Minibinder variants against a DUF3253 domain-containing protein

Target, a DUF3253 domain-containing protein from Alphaproteobacteria: MTRPSDEANPAPRTEAEPAPGSFDEPVRKAILTHCADAGPGKSVDPSAVARALGGNPNDVVPWRALIRRIRAEATLLQDAGEIVVLRKGKPVDIRTAKGVIRLGLPSAGTDGE

Starting binder: GLSKREREILQDIIDPFLEEMQRRLEELADMLNSGKISVEEYRRIHKELMERKDAGHIIYDYLYN

Folding the sequences together gives this model.
Amino acid sequence: MTRPSDEANPAPRTEAEPAPGSFDEPVRKAILTHCADAGPGKSVDPSAVARALGGNPNDVVPWRALIRRIRAEATLLQDAGEIVVLRKGKPVDIRTAKGVIRLGLPSAGTDGE
Amino acid sequence: GLSKREREILQDIIDPFLEEMQRRLEELADMLNSGKISVEEYRRIHKELMERKDAGHIIYDYLYN
């Protein structure tokens, strides 16, 4: 018999983390959907993606875990050429980016007026 | 609308603001993890910082999107 009151354990994940080398499909889809909804030449805040996936920033541990999942999947999408990661409106490599980033379709960050 | 120069000046204002909000959020998480603040204190400050960051992203969208 399991002990159902053992809340000292990390919260069970309702959704398993993907195996190494595989895609996190719900997160991948959310990123691509948000970038597509923003449209060519535009960008979105990764926190908006997290909220759309059901994240609550006041739930500290799940929120930070969700942000980590989003950044991991954004890295794969960047490497595949499916999105760009932006700092101050300019494309950057997410691995070296420090501070605030945005996500967009590959046309994002061009000089539009 | 904004002139190109006016947009650049406002971008120079909004970019550091958003960076500071992000920096404070990271510092707040570190303080929680090291036990320097309670969960309740974390939630209150986090809510304020997220509201400021969200407002800043509205301005960012106007200037960049």
């Amino acid at each position: 018999m399991t002990r159902p009151s053992d809340e000292a354990n990390p919260a069970p994940r309702t959704e398993a983390e993907p195996a190494p080398g595989s895609f996190d499909e719900p997160v991948r889809k959310a990123i691509l959907t948000h970038c597509a909804d923003a449209g060519p030449g535009k960008s979105v805040d990764p926190s908006a993606v997290a909220r759309a996936l059901g994240g609550n920033p006041n739930d500290v541990v799940p929120w930070r875990a969700l942000i980590r999942r989003i950044r991991a999947e954004a890295t794969l999408l960047q490497d595949a050429g499916e999105i760009v990661v932006l700092r101050k409106g300019k494309p950057v490599d997410i691995r070296t980016a420090k501070g605030v980033i945005r996500l967009g379709l590959p046309s994002a960050g061009t000089d539009g007026e | 609308g904004l002139s190109k120069r006016e947009r650049e000046i406002l971008q120079d204002i909004i970019d550091p603001f958003l960076e500071e909000m992000q920096r404070r959020l990271e510092e707040l998480a570190d303080m929680l993890n090291s036990g320097k603040i309670s969960v309740e204190e974390y939630r209150r400050i986090h809510k304020e910082l997220m509201e400021r960051k969200d407002a800043g992203h509205i301005i960012y969208d106007y200037l960049y999107n």

However plausible, all structures and binding effects here were computed, not measured.

1. Q22D/A29D/N33S was predicted to be harmless, and the start remained the working design. In binder helix 1, D29 formed a salt bridge with target R64, while S33 lost the hydrogen bond that N33 had made to that arginine. D22 gave up the glutamine's packing against target G99 and V100. The gain and losses may have cancelled.

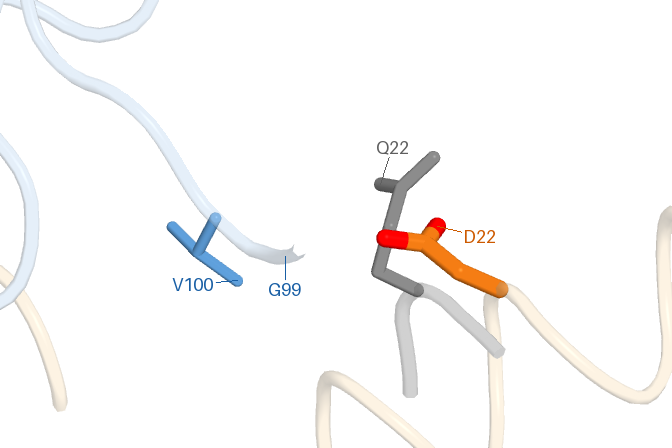
Q22D near target G99 and V100, with the old side chain gray, the new one orange and target residues blue. Here and below, any dashes link polar atoms that lie close in one sampled model; the text goes by what most predictions agree on, which may be fewer bonds.

2. L32F ranked better and became the working design. This helix 1 leucine had only grazed target V60, and the phenylalanine made no lasting contact, so the benefit was probably indirect. Elsewhere, binder R43 and H46 gained packing against target V60 and W63, respectively, while binder Q22 left target V100.

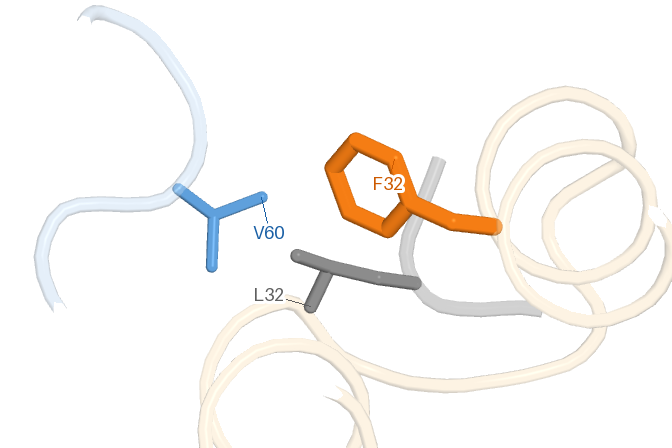
L32F beside target V60.

3. L18I/N65Y gave a large predicted loss and could not be placed reliably on the target. N65, in the binder's terminal loop, had hydrogen-bonded with target K42 and S43, whereas L18 in helix 1 had merely brushed target V100. Tyrosine may have been too bulky for that polar site, but neither mutation was tested alone.

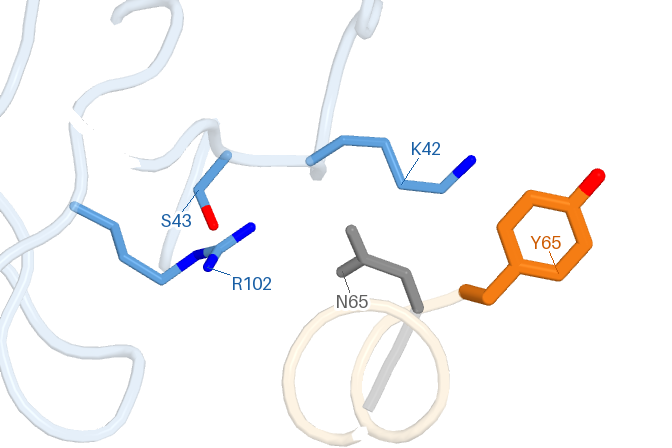
N65Y with target K42, S43 and R102.

4. Q22D/H57N ranked worse, with an uncertain binding geometry. Binder Q22 had rested against target G99, and H57 in helix 2 had packed against target D45 while hydrogen-bonding to target R102. Since Q22D had been tolerated in variant 1, albeit with other mutations, the short reach of asparagine seemed the likelier cause.

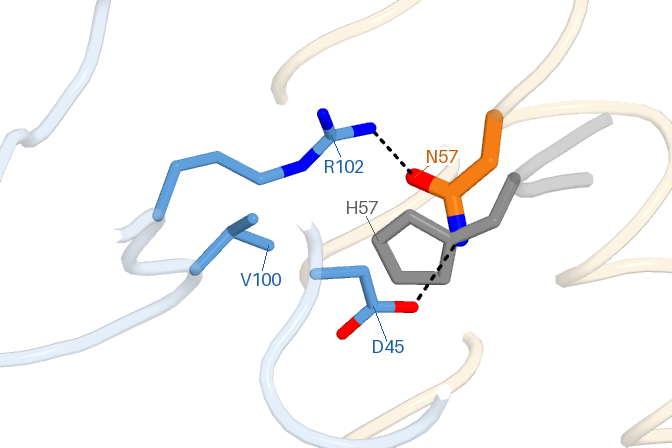
H57N with target D45, V100 and R102.

5. D15L/Y60F/D61F was expected to reduce affinity sharply, and no dependable complex emerged. Binder D15 and D61 had formed salt bridges with target K88 and R102, respectively, and binder Y60 had lain against that arginine. Replacing both acids with hydrophobic residues plausibly left this basic surface without charge partners.

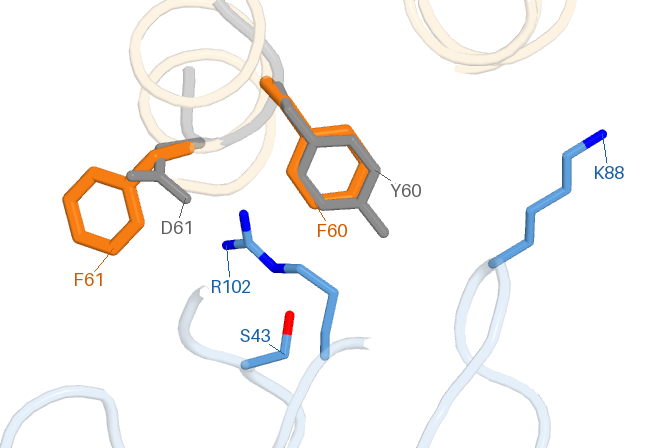
Y60F/D61F laid onto the earlier design's pose, with target S43, K88 and R102.

6. M50W was predicted to be harmful. The methionine in binder helix 2 had packed against target P57 and W63; tryptophan kept both partners and also reached target S47. These contacts did not explain the loss.

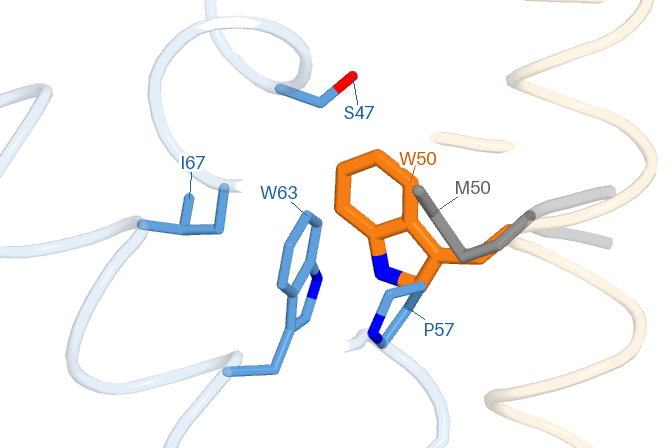
M50W among target S47, P57, W63 and I67.

7. M50Q/H57D ranked far worse and had no trustworthy pose. Binder position 50, which had faced target P57 and W63, became polar, and position 57, which had touched target D45, became acidic. Poorer hydrophobic packing and charge repulsion could both have contributed.

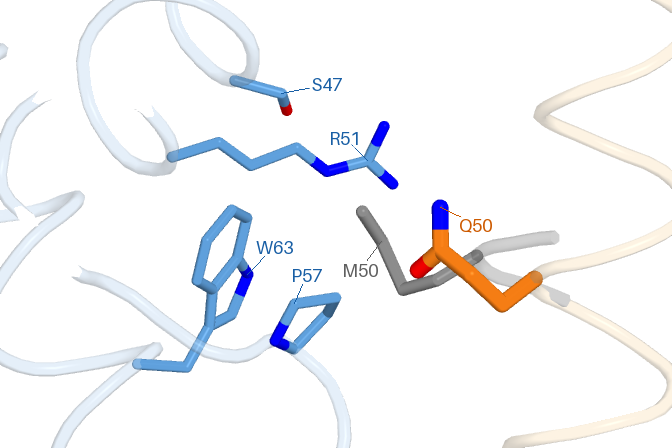
M50Q among target S47, R51, P57 and W63.

8. E19R/Y42L/K53L brought a predicted gain, and all three mutations were carried forward. In helix 1, R19 lost the glutamate's packing against target V100 and replaced its salt bridge to target R87 with a close approach of like charges. In helix 2, L42 met target V60 as the tyrosine had, and position 53 exchanged a glancing contact with target S47 for one with target V100. Nothing here clearly accounted for the improvement.

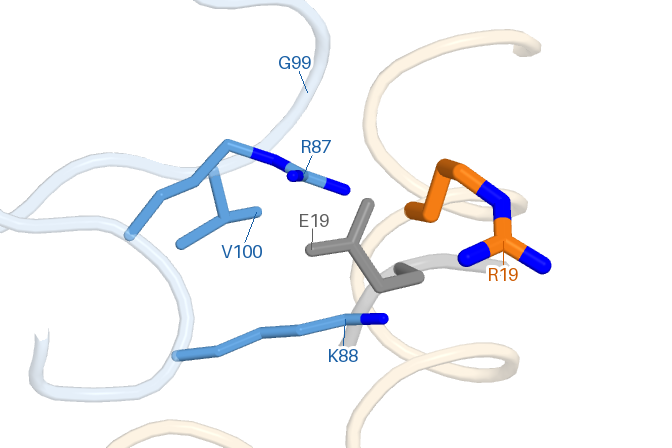
E19R near target R87, K88, G99 and V100.

9. L25V/K47I ranked worse than the new working design. Binder position 25 still only skimmed target R64, while I47 packed against target N58, which the lysine had scarcely reached. Binder D15 also gained a salt bridge with target R87. The contacts offered no explanation, though both new residues are beta-branched and may have been less favorable in the binder's helices.

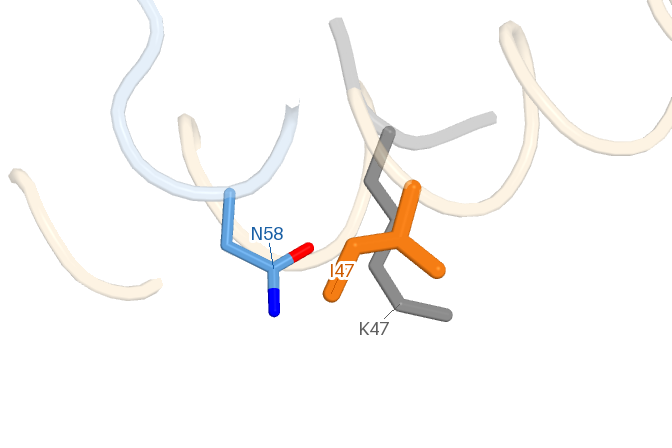
K47I beside target N58.

10. M50Q alone produced a large predicted loss. Glutamine touched target P57 and W63 just as methionine had, which pointed to chemistry more than reach. Holding an amide against these largely nonpolar rings probably cost it hydration without supplying replacement hydrogen bonds.

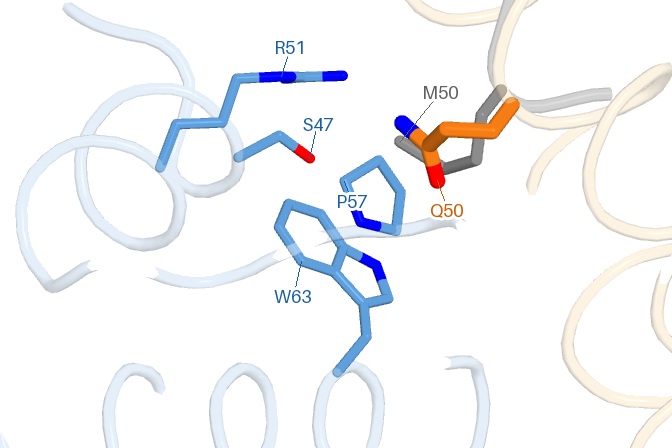
M50Q with target S47, R51, P57 and W63.

11. M50T/H57Q left the ranking about level and was not kept. T50 retained target P57 but lost W63. Q57 reproduced the histidine's packing against target D45 and hydrogen bond to target R102, suggesting that glutamine had suitable length and polarity. New contacts from binder D15, R19 and Y60 to target R87, G99 and K88, respectively, may have offset the smaller residue at 50.

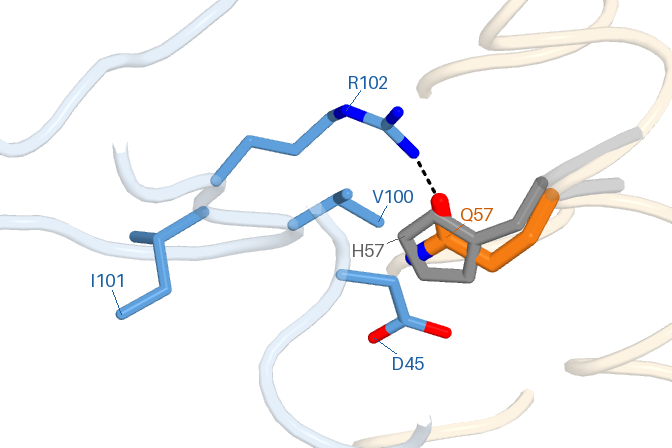
H57Q with target D45, V100, I101 and R102.

12. N33L/M50W was expected to enhance affinity and became the working design. Binder N33 had by then no stable partner, whereas L33 packed against the nonpolar target V60. W50 added target S47 and R51 to the methionine's P57 and W63. Among other shifts, binder D15 paired with target R87 and binder E26 gained a backbone hydrogen bond with target R64, while binder H46 left target V60 and W63. Because M50W alone had ranked worse in variant 6, the gain presumably depended on L33 or on the mutations adopted in between.

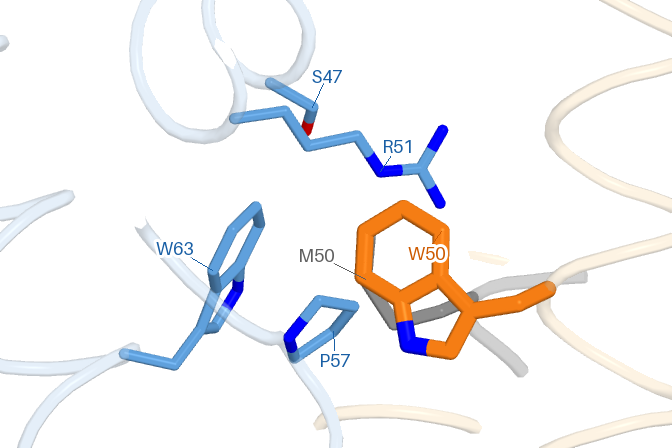
M50W among target S47, R51, P57 and W63.

13. L33H/W50Y/Y60Q led to a predicted loss. H33 no longer held target V60. Y50 kept target P57 and W63, hydrogen-bonding to the latter, but let go of S47 and R51. Q60 stayed against target R102 and added a hydrogen bond. Elsewhere, binder E26 and D30 lost interactions with target R64, while binder Q11 and D12 engaged target K88. The new polar contacts apparently did not repay what was lost.

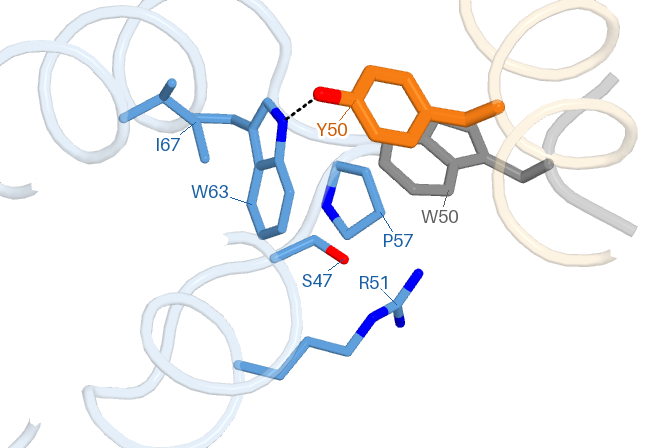
W50Y among target S47, R51, P57, W63 and I67.

14. D15S/L42E/D54A was predicted to be very harmful, leaving the binder's position unresolved. Binder D15 and D54 had formed salt bridges with target R87 and R51, respectively, and binder L42 had covered target V60. Removing those charge pairs and putting an acid near a valine were all plausible causes.

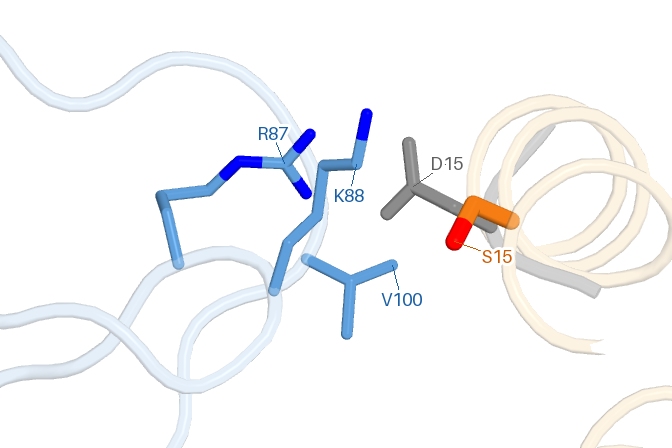
D15S laid onto the earlier design's pose, with target R87, K88 and V100.

15. H46D/W50M ranked far worse. In helix 2, H46 had packed against target P57 and hydrogen-bonded to target N58; D46 instead met target V60 and paired with target R64. M50 kept only target W63, and binder L33 lost target V60. Neither mutated residue now covered target P57, which may have outweighed the new salt bridge.

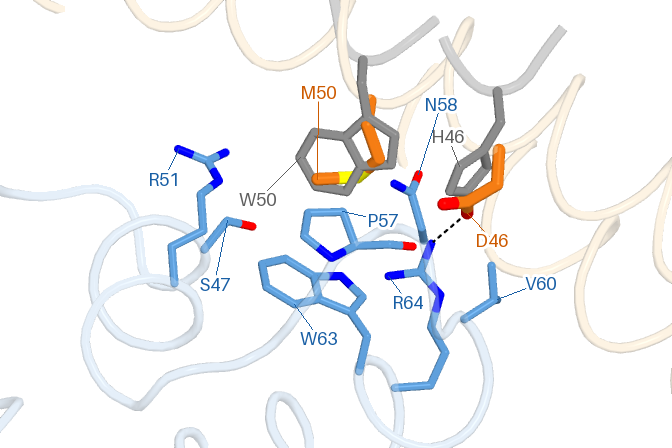
H46D/W50M with target S47, R51, P57, N58, V60, W63 and R64.

16. R19E made essentially no predicted difference, so R19 stayed. The restored glutamate turned the like-charge approach to target R87 into a salt bridge and added packing and a backbone hydrogen bond with target V100. However, binder D15 lost its own bridge to that arginine, and binder W50 lost target R51. One acid may simply have taken over from another.

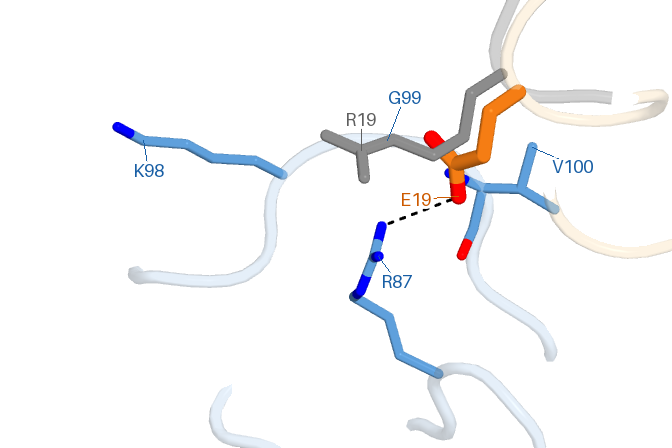
R19E near target R87, K98, G99 and V100.

17. D15Y/L42Y was expected to reduce affinity greatly, and the complex could not be modelled with confidence. Binder D15 had paired with target R87 and leaned on target K88, while binder L42 had touched target V60. Earlier working designs had accommodated Y42, so suspicion fell mainly on position 15.

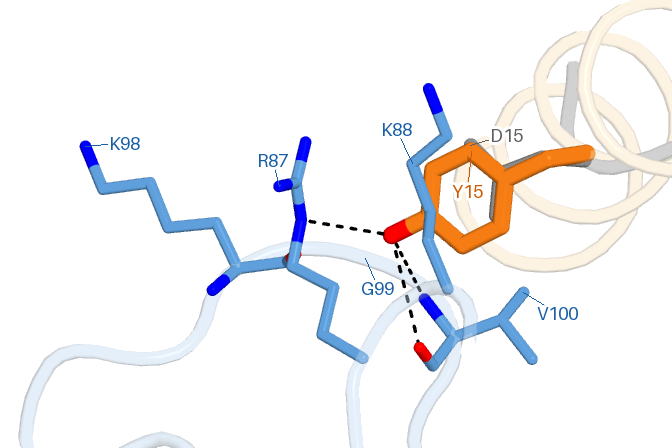
D15Y near target R87, K88, K98, G99 and V100.

18. D15Y by itself also ranked far worse. The tyrosine packed against target R87, K88 and V100 and hydrogen-bonded to R87 and the V100 backbone, but the aspartate's salt bridge was gone. A small acid seemed to suit this basic loop better than a large neutral ring, despite the ring's wider contacts.

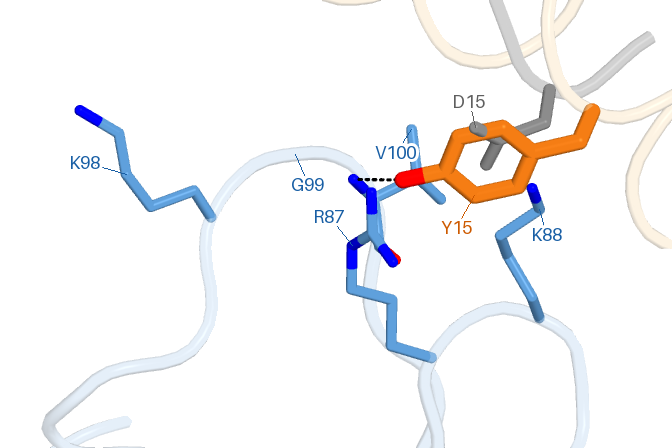
D15Y with target R87, K88, K98, G99 and V100.

The best design overall was variant 12, carrying E19R/L32F/N33L/Y42L/M50W/K53L. It ranked far better than the start, and its interface was predicted with confidence.

Final binder: GLSKREREILQDIIDPFLREMQRRLEELADMFLSGKISVEELRRIHKELWERLDAGHIIYDYLYN

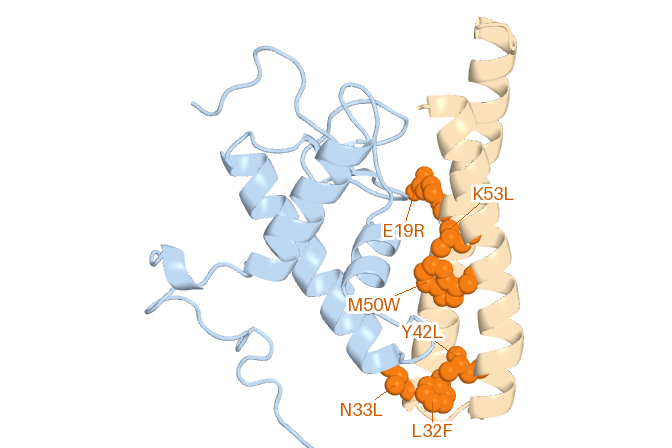
The whole final complex, with the target pale blue, the binder pale orange and side chains that differ from the start as orange spheres.

The predictions favored a binder that met the target's basic residues with acids. The clearest case was binder D15, beside target R87 and K88: every variant that replaced it ranked far worse. Binder D54 and D61 paired with target R51 and R102, though they were only mutated in combinations, and the untested binder E26 and D30 paired with target R64. Binder position 19 accepted either charge.

Around target P57, V60 and W63, the favored arrangement was mostly hydrophobic, with binder leucines at 33 and 42, histidine at 46, and methionine at 50 or, alongside L33 and the other retained mutations, tryptophan. Binder F32 was predicted to help without a steady contact of its own. Near target D45 and R102, binder position 57 appeared to need a hydrogen-bonding side chain with the reach of histidine or glutamine, and binder N65 supplied hydrogen bonds to target S43.

The predictions argued against glutamine at binder position 50 and tyrosine at 15. Less certainly, since the mutations came in groups, they disfavored acids at 42, 46 or 57, tyrosine at 65, and beta-branched residues at 25 and 47. Additional contacts alone did not ensure a predicted gain.